Interviewer: The target is thioredoxin-dependent peroxiredoxin from Tropheryma whipplei: MGGIVSNQVLPKGSFAPDFELVDQNGATVVLSEVAAKKDVVLFFFPLAFSGICTDELIQVRDSLDSFKSFEVFALSVDSKFTLRAYSESQGFSFALLSDFWPHGGVAKQFGAFLEDVGVASRSTFIVGKDLKIKASFFSGIHEPRDFSEIRAALAS

The starting nanobody, numbered sequentially, is: QVQLVESGGGLVQAGGSLRLSCAASGFTSSNYVMAWYRQAPGKEREWVAAIFVRNGVTRYADSVKGRFTISRDNAKNTVYLQMNSLKPEDTAVYYCNVEGISGGGYFEQYWGQGTQVTVSA

Predicted complex (target, then binder):
């Protein structure tokens, strides 16, 4: 028989797929290795330098105390060079991961890729050391994420 | 069509060992996770162990770490759960599970029918 179909993003209680991506500086990040040491928050976002993305990532930057028990990554289809320029322009202290090639490949594995527009949704995943998804949240390309629900999930 | 067939359950004395098998067929993605869950009478089904098909990464629930080992036969699409140092509290129906994002972009999850493990004092 067939599987259980939920919304487009991976649901709470499922497993986060492992991935290997480079950050904005070319350093390799493997989810399973990072998660073995610390719970992880993944912020998918459409594109660097856009207004909503920038407002949200500045909010993350300015509230790092809320994330101190977590390794924080933001992910988009931008190249590592674009992400480096973005990080430097905004002073981000967390790593930005390039899902450039295969285009949106990691976002697709998380159900966080918007095929019609070719970028990631504004989806958020909290991933435990066991690689189980502790919480997941979806926001579309025009809908800012709800940080109050995200902060509540971080505290639990 | 995805099918999961468990085997290897039975009755065993505390301190003993059992090996469960789950033969899986019908899925084509290499990015699936295969897992074991268990359910004791009157309790919620709980996760036990998982193996990520693509790269062989494993994870375990705290209650079984060091006693249980999940593994996979690369050629047979079969997952195993080696259960050592069994305790009466390990008594449960054990379920094989596979989950992942399908080629159509949707989350899917499939369950076997379960195999009974009974650990006597």
């Amino acid at each position: 028989m067939g599987g259980i179909v939920s919304n487009q993003v991976l649901p709470k209680g499922s497993f986060a797929p492992d991935f290997e991506l480079v950050d904005q500086n070319g350093a390799t990040v493997v989810l399973s290795e990072v998660a073995a040491k610390k719970d992880v928050v993944l912020f998918f976002f459409p594109l660097a330098f856009s207004g909503i993305c920038t407002d949200e990532l500045i909010q993350v930057r300015d509230s790092l105390d809320s994330f101190k028990s977590f390794e924080v990554f933001a992910l988009s289809v931008d190249s590592k060079f674009t992400l480096r320029a973005y990080s430097e322009s905004q002073g981000f202290s967390f790593a930005l991961l390039s899902d450039f090639w295969p285009h949106g490949g990691v976002a697709k594995q998380f159900g966080a890729f918007l095929e019609d527009v070719g970028v990631a949704s504004r989806s958020t995943f909290i991933v435990g050391k066991d690689l189980k998804i502790k919480a997941s949240f979806f926001s579309g390309i025009h809908e800012p994420r709800d940080f109050s629900e995200i902060r509540a999930a971080l505290a639990s | 069509q995805v099918q999961l067939v468990e085997s290897g359950g039975g009755l065993v004395q505390a301190g003993g060992s059992l090996r469960l098998s789950c033969a899986a067929s019908g899925f084509t993605s290499s990015n699936y996770v295969m897992a074991w869950y268990r359910q004791a009478p009157g309790k919620e089904r709980e996760w036990v162990a998982a193996i990520f098909v693509r790269n062989g990464v494993t994870r375990y629930a705290d209650s079984v770490k060091g006693r249980f080992t999940i593994s996979r036969d690369n050629a047979k699409n079969t997952v195993y759960l080696q259960m050592n140092s069994l305790k009466p509290e390990d008594t449960a129906v054990y379920y094989c599970n596979v989950e992942g994002i399908s080629g159509g972009g949707y989350f899917e999850q499939y369950w076997g029918q379960g195999t009974q493990v009974t650990v006597s004092a």

Designer: Every structure and binding effect here comes from computation, not experiment.

Interviewer: The first candidate is E99->N + F107->I, in the binder's CDR3. E99 touches target S14 and hydrogen-bonds to F15's backbone; F107 rests against target L10, P11 and S14. Would the complex be more or less stable?

Designer: Much less stable, by prediction. No reliable pose emerges. Both replacements are shorter and may fall short of the target.

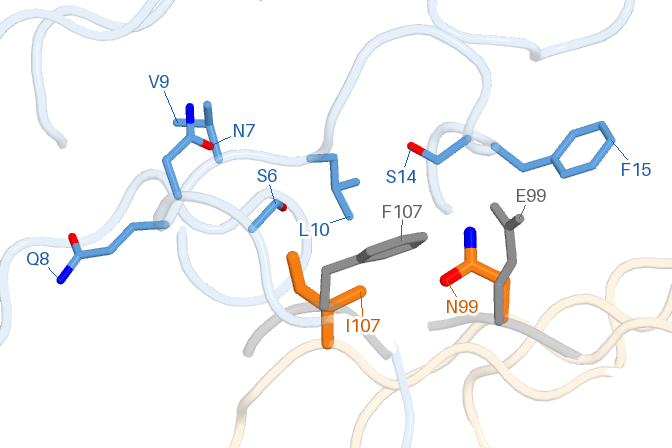
F107->I + E99->N overlaid on the template's pose near target L10, S14 and F15, with old side chains gray, new ones orange and target residues blue. Only one of the repeated predictions is pictured each time, with dashes for its possible hydrogen bonds; the text goes by what most predictions agree on, which may be fewer bonds.

Interviewer: In CDR3, I101 contacts target L10 and Q109, while Y110 has no steady partner. Does I101->D + Y110->R weaken predicted binding?

Designer: Yes, greatly. The binder's placement becomes uncertain. A charge beside the target's greasy L10 could be costly, though either edit may be responsible.

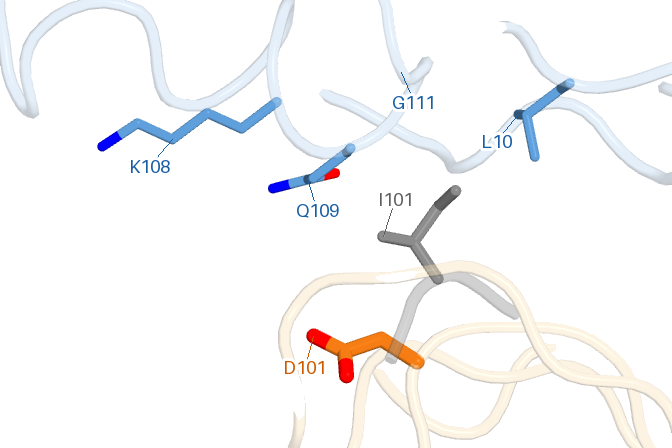
I101->D overlaid on the template's pose near target L10 and Q109.

Interviewer: CDR2's N55 hydrogen-bonds to target D18, and E99 to the target's F15 backbone. Is N55->T + E99->D expected to outperform the template?

Designer: No, it falls far behind. There is no dependable pose. Aspartate keeps the charge but is one carbon shorter, so reach may matter; threonine might also lose the bond to D18.

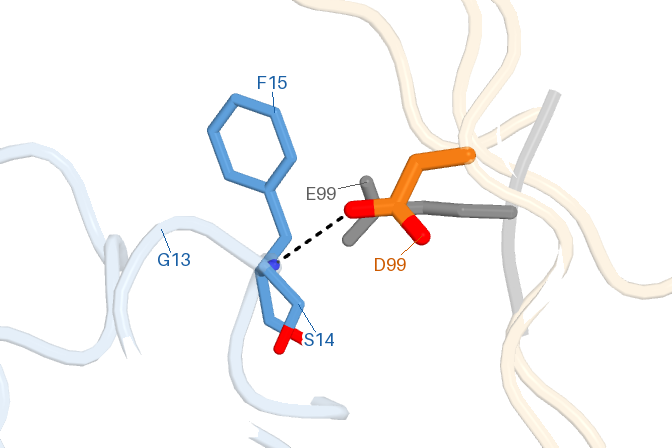
E99->D beside target G13, S14 and F15.

Interviewer: CDR2's R59 hydrogen-bonds to the backbone of target S32 and K129 and lies against D130 and L131. Does R59->K + Y110->R, again changing that unpartnered tyrosine, leave binding intact?

Designer: No, predicted binding suffers badly. The model cannot settle on a pose. Lysine stays positive but lacks arginine's broad hydrogen-bonding head, which may be needed to bridge two backbone sites. Y110->R clouds that inference.

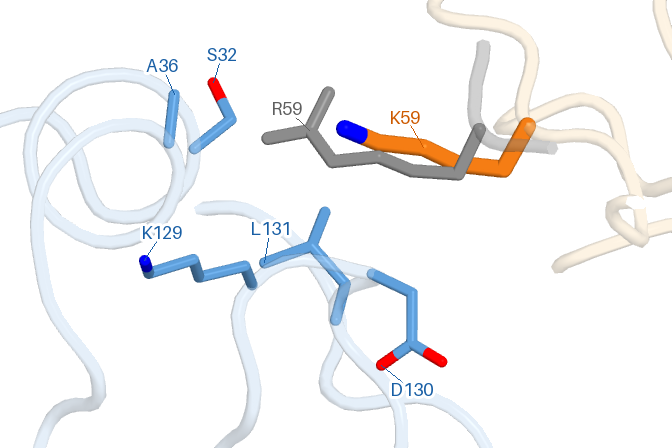
R59->K near target S32, K129, D130 and L131.

Interviewer: Evaluate Y106->Q + F107->L in CDR3. Y106 makes no lasting contact; F107 covers target L10, P11 and S14.

Designer: It is predicted to beat the template, and replaces it. L107 keeps L10 and P11 but not S14, Q106 has no steady partner, and binder I101 loses target Q109. Leucine suits that nonpolar patch, but the contacts don't explain the gain.

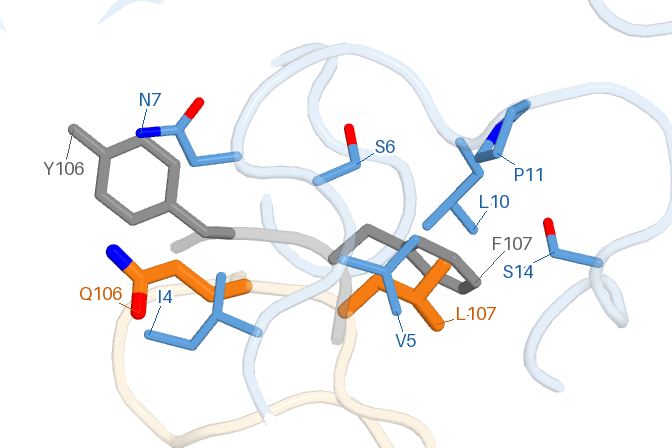
F107->L + Y106->Q near target N7, L10, P11 and S14.

Interviewer: Binder I101 now touches only target L10, and its neighbor S102 nothing consistently. Which way does predicted affinity move with I101->V + S102->N?

Designer: Upward, so both edits carry forward. V101 meets target Q109 instead of L10, and N102 stays unengaged. Binder L107 gains target S6, and framework W111 forms a backbone hydrogen bond with target M1. Perhaps the loop settles better along the target's N-terminal strand.

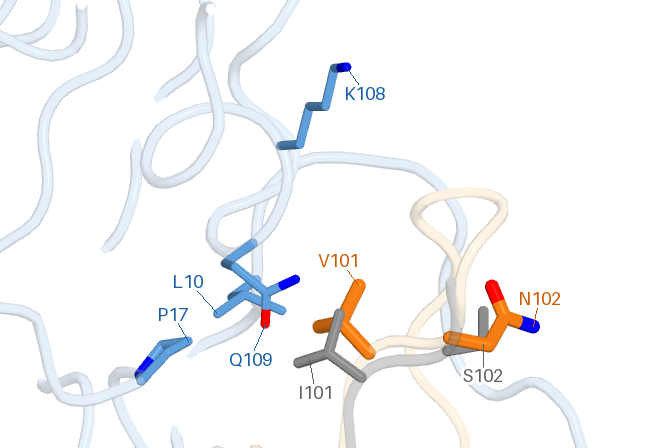
I101->V + S102->N near target L10, K108 and Q109.

Interviewer: Binder E99 sits against target S14 and F15, still bonded to the latter's backbone. L107 pairs its backbone with target V5 and S6 and touches both, plus L10 and P11. Would E99->P + L107->V make the complex more or less stable?

Designer: Far less stable in the prediction. No credible pose remains. Proline constrains the backbone and cannot supply glutamate's side-chain hydrogen bond, while valine may be too short for the L10 patch.

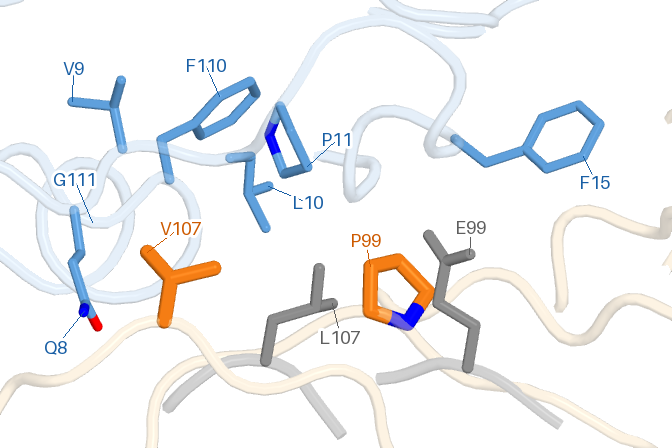
L107->V + E99->P near target L10, P11 and F15.

Interviewer: R59 holds the target's backbone at S32 and K129, and E99 holds it at F15. Does R59->D + E99->Y weaken binding?

Designer: Yes, sharply, as modelled. The binder docks differently. D59 touches target F15 and forms a salt bridge with K132; Y99 meets L10 and S14 and still bonds to F15's backbone. These contacts apparently cannot compensate for losing the original arrangement.

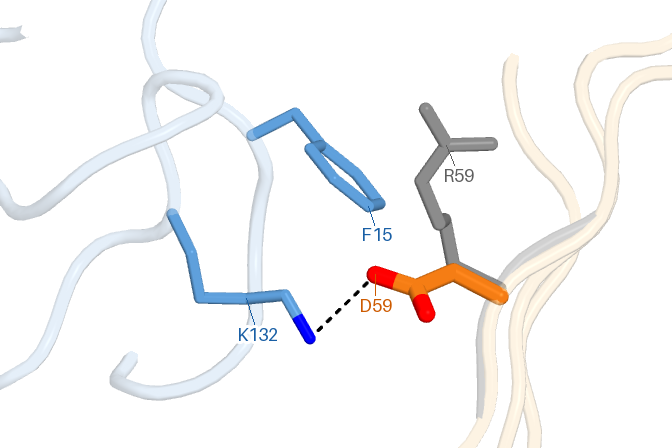
R59->D near target F15 and K132, with the two binders superimposed.

Interviewer: Take R59->Y + G105->R. R59 bridges target S32 and K129, while CDR3's G105 only grazes target K108. Is this candidate predicted to outperform the template?

Designer: No, it does far worse. Its position is unresolved. Tyrosine probably cannot reproduce arginine's bridge, and R105 could bring like charges together at K108.

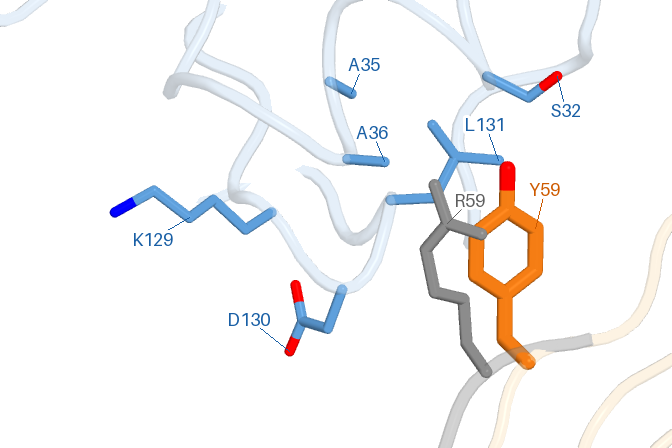
R59->Y near target S32, K129, D130 and L131.

Interviewer: CDR2's F52 leans on target F15 and L131; L107 lies along target V5, S6, L10 and P11. Does F52->V + L107->I leave binding intact?

Designer: No, the prediction is severely impaired binding. No trustworthy pose appears. Isoleucine matches leucine's size but branches next to the backbone, so shape may matter. Valine also removes much of the contact surface at 52.

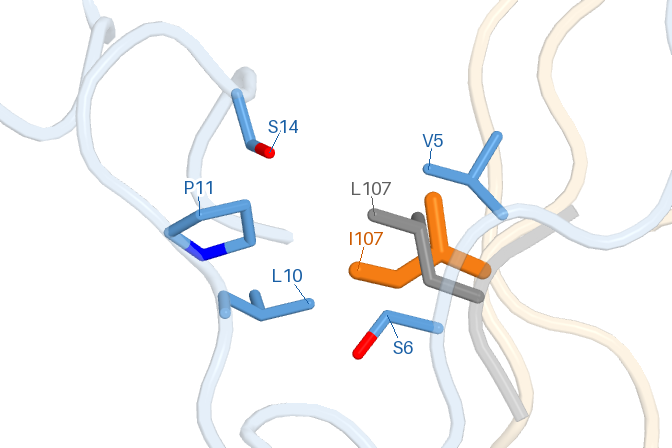
L107->I near target V5, S6, L10 and P11.

Interviewer: Evaluate F52->Q + L107->Y, starting from those same contacts.

Designer: The prediction puts it ahead, making it the template. Q52 trades F15 and L131 for target P17 and D18, hydrogen-bonding to the backbone of A16 and D18. Y107 keeps the backbone pairing, packs against V5, L10 and P11, and reaches S14. Binder V101 adds target L10 and G111, although binder N31's hydrogen bond to target Q109 becomes simple contact and binder E108 loses target G3. Glutamine plausibly satisfies exposed backbone while the ring covers the nonpolar patch, but their contributions can't be separated.

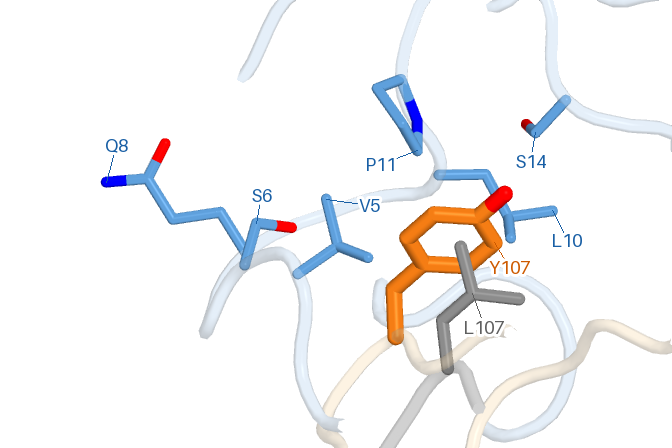
L107->Y near target V5, L10, P11 and S14.

Interviewer: Y107 spans that patch, and binder Y110 now rests on target G2 and G3. Where does predicted affinity go with Y107->T + Y110->Q?

Designer: Steeply downward. The pose is no longer well defined. Both rings give way to smaller polar groups, probably stripping packing from two places along the target's N-terminal stretch.

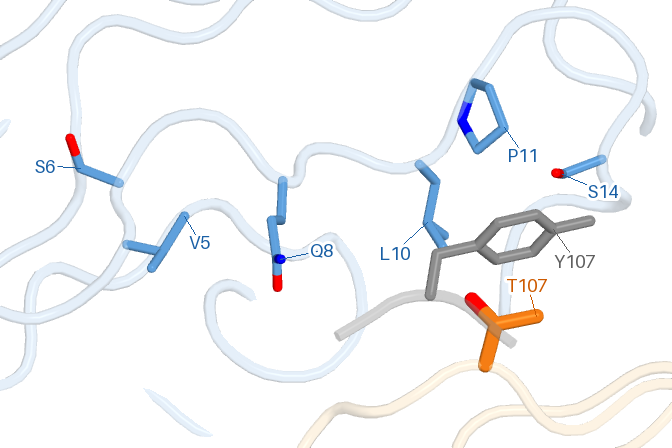
Y107->T near target V5, L10, P11 and S14.

Interviewer: CDR2's R54 just brushes target D18 and Q109. The binder's own Q109, in CDR3, pairs its backbone with target G3 and touches V5. Would R54->G + Q109->E give a more or less stable complex?

Designer: Much less stable, computationally. E109 keeps both contacts, and G54 has no steady partner. Binder Q52 loses its bond to target A16 and its packing on D18, and N55 loses its bond to D18. Glycine may loosen CDR2, and removing a positive charge near D18 could hurt, though E109 may contribute.

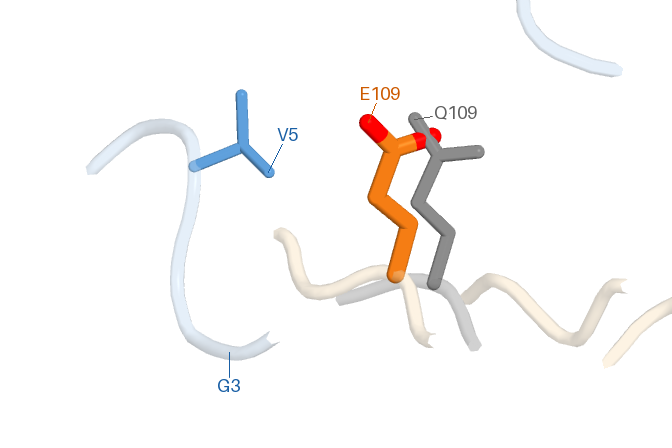
Binder Q109->E beside target G3 and V5.

Interviewer: CDR1's N31 touches target Q109, and Y107 covers target V5, L10, P11 and S14. Does N31->D + Y107->I weaken binding?

Designer: Yes, a large loss is predicted. No convincing pose is found. This fits the other candidates with early-branching residues at 107, though the new charge at 31 could also matter.

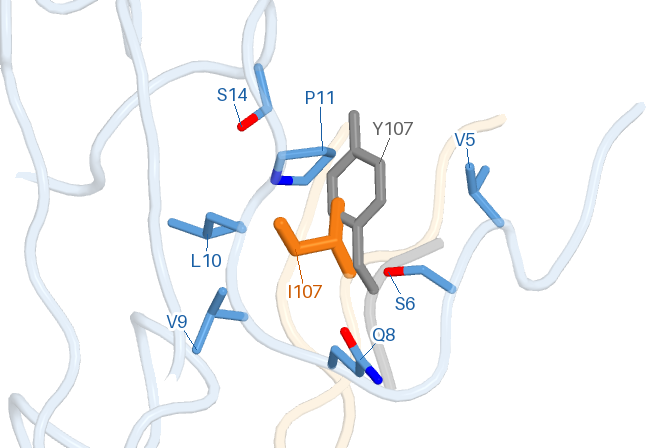
Y107->I overlaid on the template's pose near target V5, L10, P11 and S14.

Interviewer: Binder V101 contacts target L10, Q109 and G111, while binder Q109 lies along target G3 and V5. Is V101->T + Q109->E expected to outperform the template?

Designer: No, it underperforms. T101 touches target Q109 and hydrogen-bonds to its backbone, but loses L10 and G111. E109 keeps the G3 pairing and loses V5. One added hydrogen bond seemingly doesn't repay the lost packing.

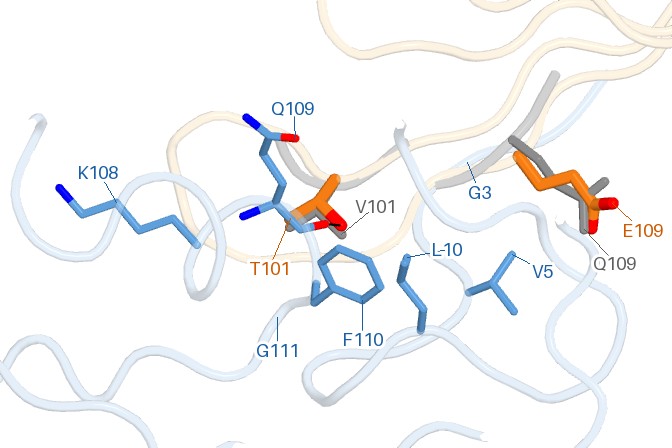
Binder V101->T + Q109->E near target G3, V5, L10 and Q109.

Interviewer: Which design comes out best overall?

Designer: The one carrying F52->Q + I101->V + S102->N + Y106->Q + F107->Y. It is predicted to bind far better than the start, with a confidently modelled interface: QVQLVESGGGLVQAGGSLRLSCAASGFTSSNYVMAWYRQAPGKEREWVAAIQVRNGVTRYADSVKGRFTISRDNAKNTVYLQMNSLKPEDTAVYYCNVEGVNGGGQYEQYWGQGTQVTVSA

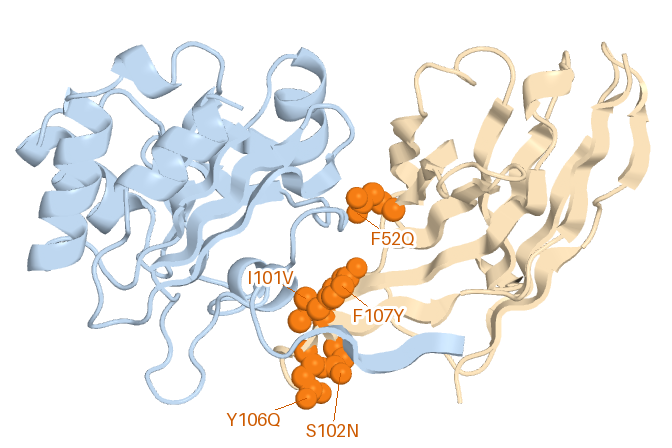
The whole final complex, target pale blue and binder pale orange, with side chains that differ from the start as orange spheres.

Interviewer: What does this target want from a binder?

Designer: The predictions favor surrounding target F15 with binder V33, W47 and A50, and hydrogen-bonding to exposed target backbone through glutamine at 52, arginine at 59 and glutamate at 99. Binder N55 adds a bond to target D18.

They also favor CDR3 running along the target's N-terminal strand, with backbone bonds from binder 107, 109 and framework 111, Q106 bonding to target N7, and Y110 covering target G2 and G3. Around target L10, they prefer a small nonpolar residue at binder 101 and an aromatic ring or leucine at 107, with tyrosine in the best design.

They disfavor replacing binder R54, R59, E99 or Y110, putting isoleucine, valine or threonine at 107, and introducing polar groups at 101 or a negative charge at 109. Since every candidate combines two edits, these preferences remain inferences.